# Tuning a nanobody against an immunity protein 35 domain

Our target is a bacterial immunity protein 35 domain-containing protein.

Target sequence: MSKAITLIEAKIKAYAYLKENPVLINRMELIIIDEYTIEFEYGWAFFYQTKKFIETGDIFDAIVVGALIVNKFTGNLFETGTARTAEEYIEEYVEECRSKF

Starting nanobody, numbered sequentially rather than by an antibody scheme: QVQLVESGGGSVQAGGSLRLSCAASGSTGFIGLYGWFRQAPGKEREGVAALFKFVRKTYYADSVKGRFTVSLDNAKNTVYLQMNSLKPEDTALYYCAARVPVGSGPDPFGFKDYWGQGTQVTVSA

Predicted starting complex, target first:
């Protein structure tokens, strides 16, 4: 049985992903909004935004990005799109996970 | 293309309430976030409230937090700003804005922004 990673470990993976994207990191500091995190059967969906927008509320400081899903069993990260709601993307992710077992 | 039309502005005494509306038309399904901005004469434009459609979350400037509420009627593609406990310093031209991601790549900074014409709010002492 593979041990599930913890929320802290998953969040570290999510931040590592953000820091490795030079378009994102070179433009603005990005933070995960902890109160928006959704836990579900296979892991977590993390939501992130620019630190500047969180501080200012100015729409011009905000970015439009998908959620970062981290699987608690595999440690794999998947970034969603933005065309649907986060809940719809999570539902699709769960269905894919279930169909492969 | 997205078009935004504000309404609901007017004059009110301090302590009063107003509800602004922003009707969006065109390719509204792609709007990623809505914002309300305001600009008083001789001052820089400032953000008042934002609504992120994807996460269904709202943000407010500290000066209006607890007094203003932004909401979306997705069926009507209309964003509202409910303004309660109005103060003279809330007097400004209020603008609705929408941000649409452009392109299909991983660059989250590719946006097109659309603005309404503004609606005047005047709060007398």
């Amino acid at each position: 049985m593979s041990k599930a990673i913890t929320l802290i470990e998953a969040k570290i993976k999510a931040y590592a992903y953000l820091k490795e994207n030079p378009v994102l990191i070179n433009r603005m500091e990005l933070i995960i909004i902890d109160e928006y995190t959704i836990e579900f059967e296979y892991g977590w969906a993390f939501f992130y935004q620019t630190k500047k927008f969180i501080e200012t509320g100015d729409i011009f400081d905000a970015i439009v990005v998908g959620a970062l899903i981290v699987n608690k069993f595999t440690g794999n990260l998947f970034e969603t799109g933005t065309a649907r709601t986060a809940e719809e993307y999570i539902e699709e992710y769960v269905e894919e996970c279930r169909s492969k077992f | 293309q997205v078009q935004l039309v504000e309404s609901g502005g007017g004059s009110v005494q301090a302590g009063g309430s107003l509800r602004l509306s922003c009707a969006a038309s065109g390719s509204t399904g792609f709007i990623g976030l809505y914002g309300w901005f305001r600009q008083a004469p001789g001052k820089e434009r400032e953000g008042v409230a934002a609504l992120f459609k994807f996460v269904r979350k709202t943000y407010y400037a500290d000066s209006v937090k607890g007094r203003f509420t932004v909401s979306l009627d997705n069926a009507k593609n209309t964003v509202y700003l409910q303004m309660n406990s109005l103060k003279p310093e809330d007097t400004a031209l209020y603008y609705c804005a929408a941000r649409v991601p452009v392109g299909s790549g991983p660059d989250p900074f590719g946006f097109k922004d659309y603005w309404g014409q503004g609606t005047q709010v005047t709060v007398s002492a």

Every structure and binding effect here is computed; none is measured.

## The three CDR loops

Our first mutant carries G32Q in CDR1, Y59F in CDR2 and D107T in CDR3, and the predicted change in binding is a decrease. Neither it nor the starting nanobody can be placed reliably on the target, so contacts cannot tell us why. The start remains our working design, the best so far.

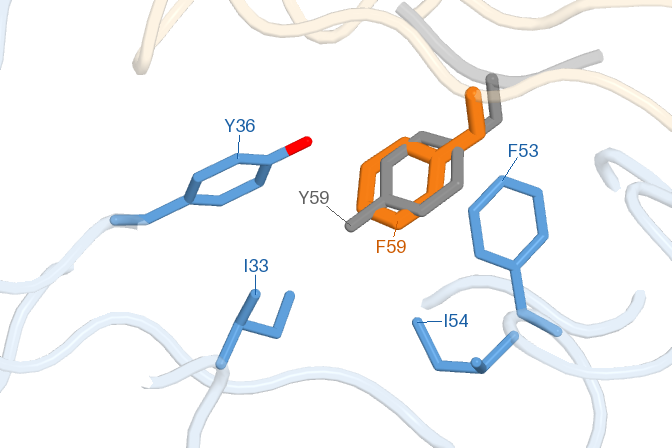
Binder Y59F near target I33, Y36, F53 and I54, with the old side chain gray, the new one orange and target residues blue. Only one of the repeated predictions is pictured each time, with dashes for its possible hydrogen bonds; some don't hold up in repeat predictions, and the text doesn't count them.

After F30D in CDR1, with P108R and F109L in CDR3, the binder is expected to hold on about as tightly as before. Its placement is still uncertain, and we keep none of the three.

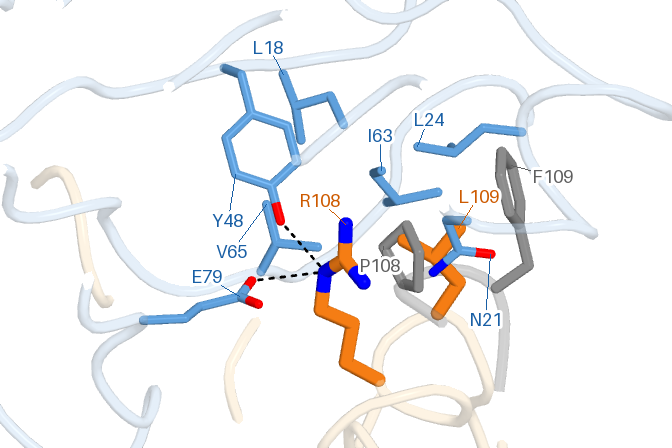
Binder P108R and F109L near target L24, I63, V65 and E79, with the old binder laid onto the new pose.

In silico, G35A in CDR1 with F54I in CDR2 should raise affinity. Now we have a pose to inspect. Binder A35 rests against target I59, while binder I54 touches target T82 and makes a backbone-to-backbone hydrogen bond with target A86. That bond needs no particular side chain, so perhaps the smaller isoleucine lets the loop settle, though we cannot separate the two substitutions. Both enter the working design.

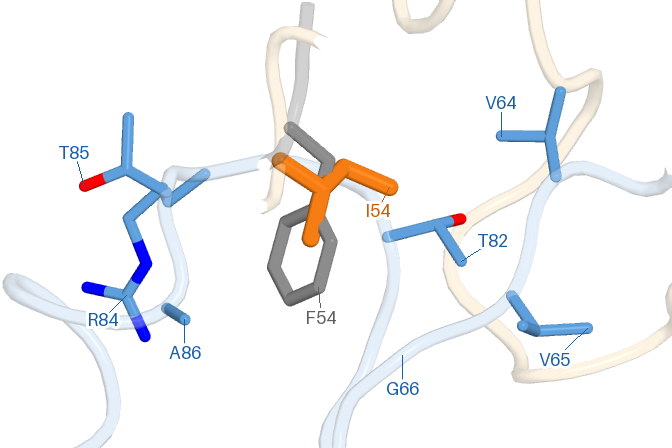
Binder F54I beside target V64 to G66, T82 and A86.

## CDR3 and the target's hydrophobic loops

It seems from the prediction that P101T with F109H, both in CDR3, is inconsequential for binding. Binder P101 sits against target V64 and T82, which threonine only grazes. Binder F109 lies on target V23, R27 and M28; histidine instead meets target L24 and V65 and hydrogen-bonds to E79. Gains and losses may cancel, and we leave the pair behind.

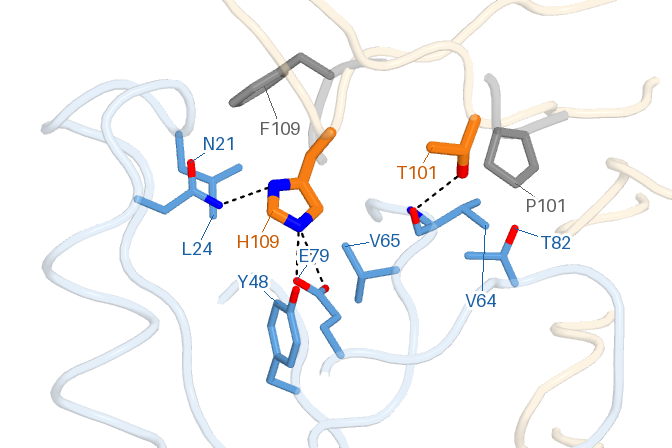
Binder F109H and P101T near target L24, V64, V65, E79 and T82, with the old binder laid onto the new pose.

For F30Y with P108E, the forecast is no real change from the working design. Binder F30 covers target A83, R84 and T85, whereas tyrosine just brushes T82 and A83. Binder P108 nestles among target V23, L24, I63 and V65, whereas glutamate finds no lasting partner. The pose shifts, however, and new CDR2 contacts with target F47, G66 and A83 may compensate. We keep neither.

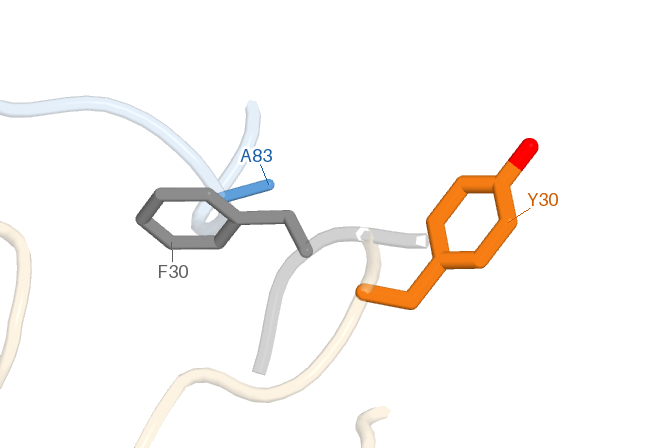
Binder F30Y beside target A83, with the old binder laid onto the new pose.

The D107W mutant is modelled to engage the target less strongly than the working design. Binder D107 hardly reaches target V23, yet with tryptophan the pose becomes unreliable. Perhaps the bulky ring disturbs the shape of CDR3, so aspartate stays.

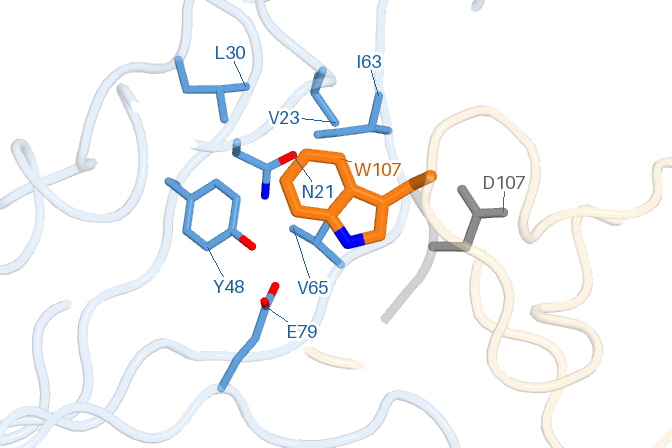
Binder D107W near target N21, V23, Y48 and V65.

For R99Q with P108T, the computed change in binding is a large decrease. Binder R99, in CDR3, hydrogen-bonds to the backbone of target I59 and A62 and lies along I59 and V64. Glutamine is shorter and uncharged, while threonine gives up the proline's rigid, nonpolar ring. Either could explain why no dependable pose remains, and we discard both.

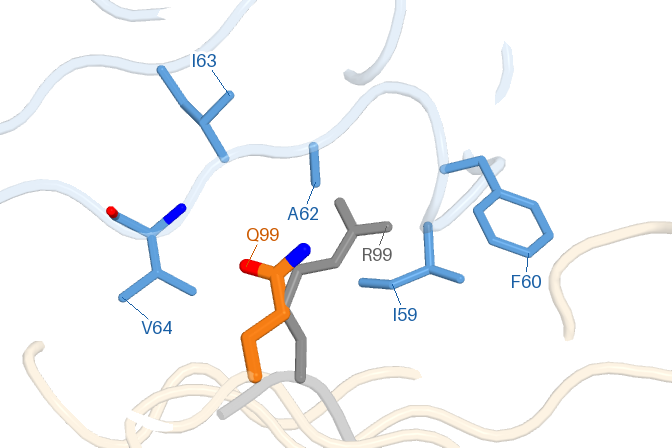
Binder R99Q beside target I59, F60 and A62 to V64.

## CDR1 and CDR2 near target Y36, F47 and T82

After G32Y, I54N and V55F, the binder is predicted to hold on far more tightly than the working design does. Look at each position in turn. Binder G32 only skims target V64; tyrosine lies against target V64 and T82 and hydrogen-bonds to the backbone of I63 and V65. Binder N54 trades the isoleucine's contacts for hydrogen bonds to the backbone of target T82 and A83, plus packing against R84. Binder V55 touches target Y36 and F47, while the larger phenylalanine reaches target F47, G66, A86 and Y89.

Nearby, binder T58 and Y59 gain hydrogen bonds to target Y36 and I54, respectively. A plausible reading is that polar groups satisfy exposed target backbone while rings cover nonpolar surface. No single substitution can claim the credit, and all three go forward.

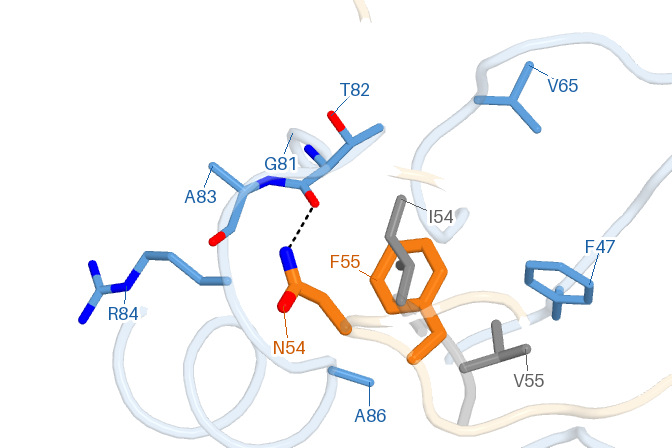
Binder V55F and I54N among target F47, T82, A83, R84 and A86.

In silico, K53V in CDR2 should leave affinity about where it is. Binder K53 has no consistent partner, and valine scarcely meets target T85. Binder F30 picks up packing while binder Y32 and N54 each lose a hydrogen bond, possibly an even trade. We stay with lysine.

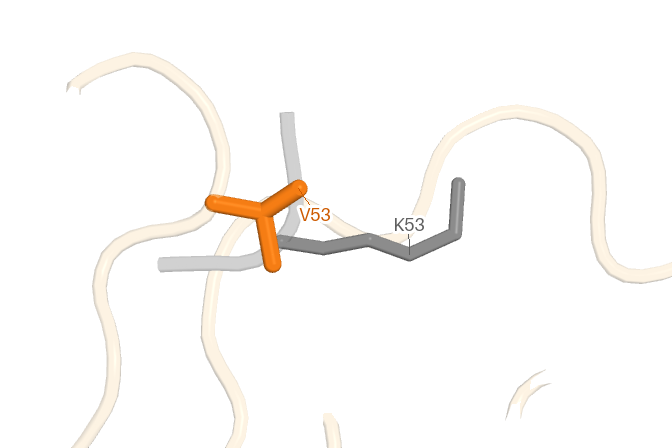
Binder K53V, with no target residue close enough to be drawn.

K57T, also in CDR2, seems unfavorable to predicted binding. Both side chains touch target Y36, so the cause may lie elsewhere. Despite some new packing, binder F55 loses target Y89, and binder Y59 loses its hydrogen bonds to the backbone of target I54 and G57. The working design stands.

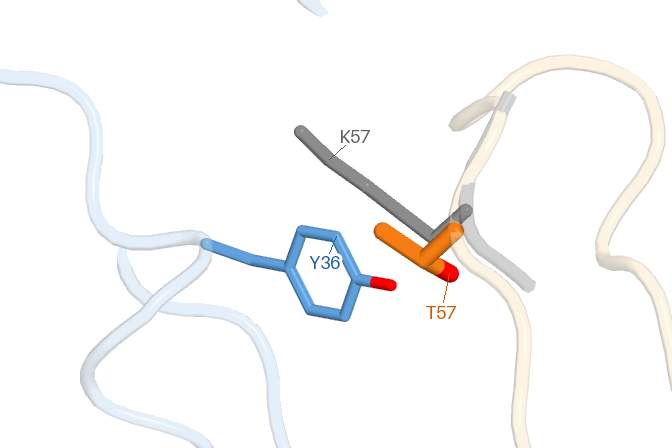
Binder K57T beside target Y36.

Y32H with D107E comes out as a large predicted regression, with no trustworthy pose. Binder D107 only grazes target V64, whereas binder Y32 bonds to the backbone of target I63 and V65. The shorter histidine may fail to span that gap, but glutamate could also be unsettling CDR3. We drop both.

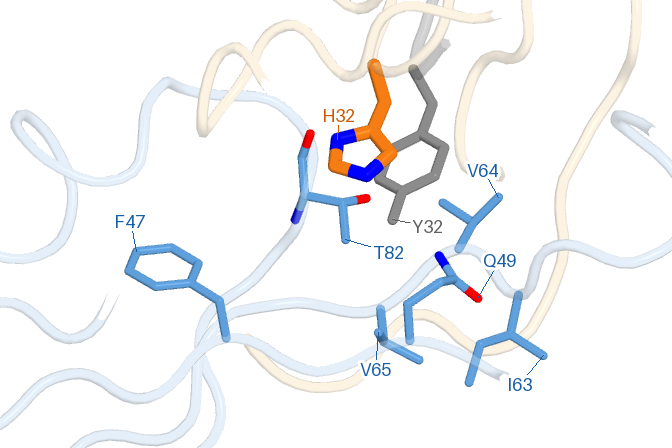
Binder Y32H near target I63, V64, V65 and T82.

The K57R mutant is expected to engage the target far less strongly than the working design. Locally, you would not guess it: arginine keeps the charge and the contact with target Y36, adds a hydrogen bond to that residue's backbone, and reaches target F47. But binder F55 loses target Y89, as it does with K57T, and binder P108 loses target I63 and V65. Lysine may simply let the rest of the interface seat better, and we retain it.

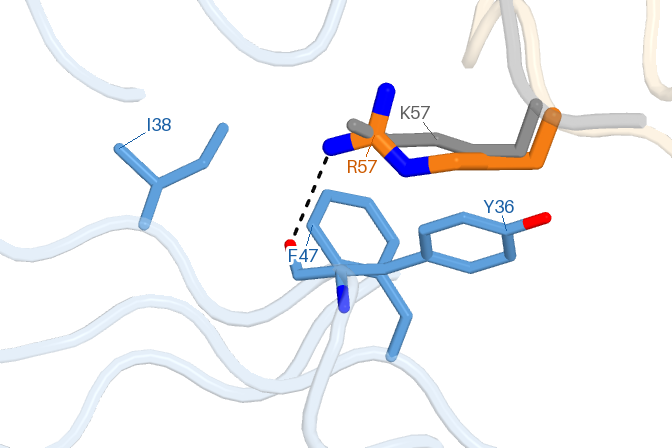
Binder K57R beside target Y36, I38 and F47.

For F52N with N54T, both in CDR2, the predicted change is a steep decrease in binding. Binder F52 leans on target Q49 and F53, and asparagine has no ring to offer them. Threonine, shorter and branched, may miss the hydrogen bonds that binder N54 makes to target T82 and A83. Without a reliable pose these remain guesses, and neither substitution is kept.

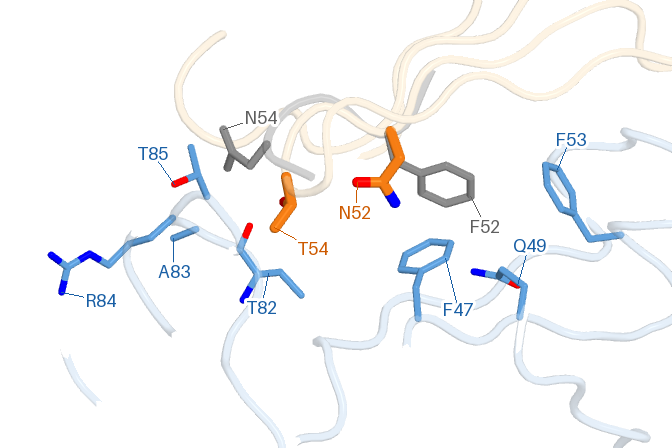
Binder N54T and F52N near target Q49, F53, T82 and A83, with the mutant laid onto the earlier design's pose.

After N54L, K57R and R99Q, the modelled binder holds on far more loosely, and its placement becomes uncertain. Leucine's side chain cannot hydrogen-bond, and glutamine lacks the reach of binder R99. Yet K57R alone already brings a large predicted loss, so we learn little about the other two. All are set aside.

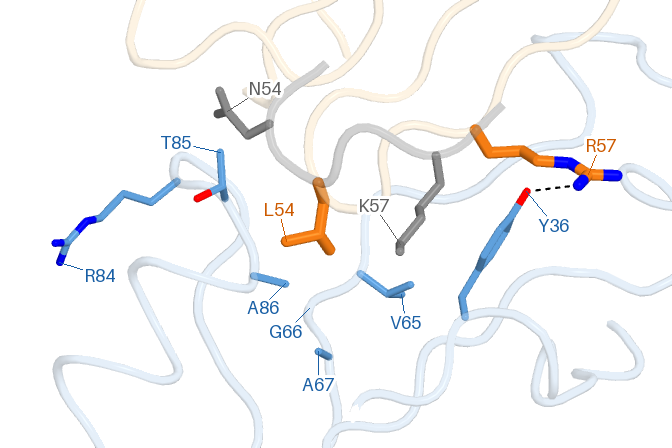
Binder N54L and K57R near target Y36, G66, R84 and A86.

## Around target I59 and F60

In silico, A35G, which restores the starting residue, should raise affinity. Binder A35 presses on target I59, and glycine hardly touches it. In exchange, binder A97 meets target I59, binder framework residue F37 meets target F60, and binder A50 meets target F53. Removing a methyl group may let the surfaces close together. This hints that the earlier gain owes more to F54I than to G35A, although the surrounding sequence now differs. Glycine joins the working design.

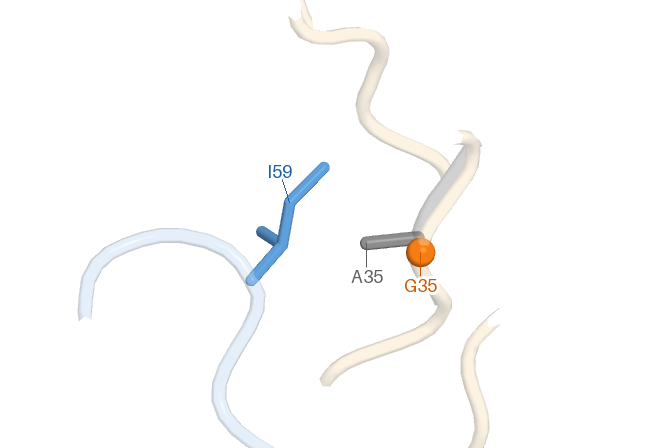
Binder A35G beside target I59.

F109Y with D113Y, both in CDR3, appears strongly unfavorable to computed binding. Binder F109 lies among target V23, R27, M28 and I63, where an added hydroxyl may be awkward to accommodate. Binder D113 abuts target F60, where a large ring may crowd its neighbors. The mutant has no dependable pose to help us choose between these ideas, and we keep neither substitution.

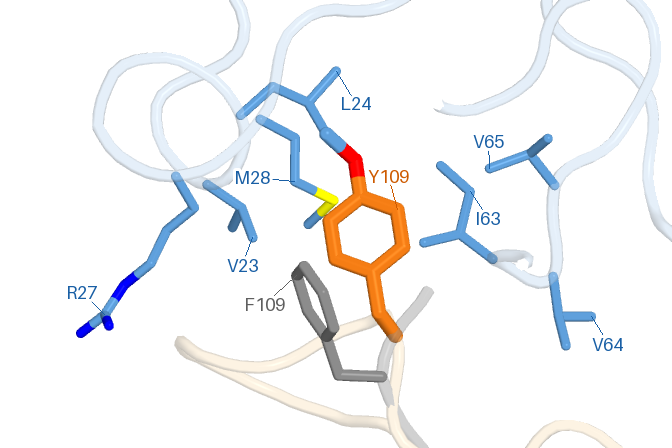
Binder F109Y near target V23, R27, M28 and I63.

## The interface as a whole

The best design overall carries G32Y, F54N and V55F relative to the start. It is predicted to bind far better than the start, with moderate confidence in the modelled interface.

Final sequence: QVQLVESGGGSVQAGGSLRLSCAASGSTGFIYLYGWFRQAPGKEREGVAALFKNFRKTYYADSVKGRFTVSLDNAKNTVYLQMNSLKPEDTALYYCAARVPVGSGPDPFGFKDYWGQGTQVTVSA

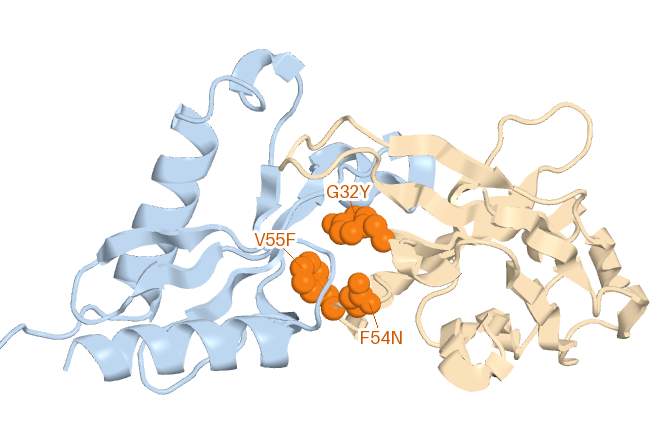
The final complex, with the target pale blue, the binder pale orange and side chains that differ from the start as orange spheres.

So what does this target want? The predictions favor side chains that hydrogen-bond to its exposed backbone: binder Y32 to target I63 and V65, binder N54 to target T82 and A83, binder Y59 to target I54, and binder R99 to target I59 and A62.

They also favor nonpolar rings over its hydrophobic patches. Binder F55 covers target F47 and Y89, binder F52 meets target F53, and binder P108 and F109 lie around target V23 and I63. The framework takes part too: binder F37, R45 and W115 surround target F60, and R45 forms a salt bridge with target D58. These preferences come from modelled contacts and grouped substitutions, so individual contributions remain uncertain.

Single substitutions give clearer predictions for the binder: glycine over alanine at 35, lysine over threonine or arginine at 57, aspartate over tryptophan at 107, and either lysine or valine at 53. More tentatively, the predictions argue against shortening binder Y32, F52 or R99, replacing N54 with threonine or leucine, or putting tyrosines at both 109 and 113. Above all, they disfavor gaining a local contact at the cost of packing elsewhere.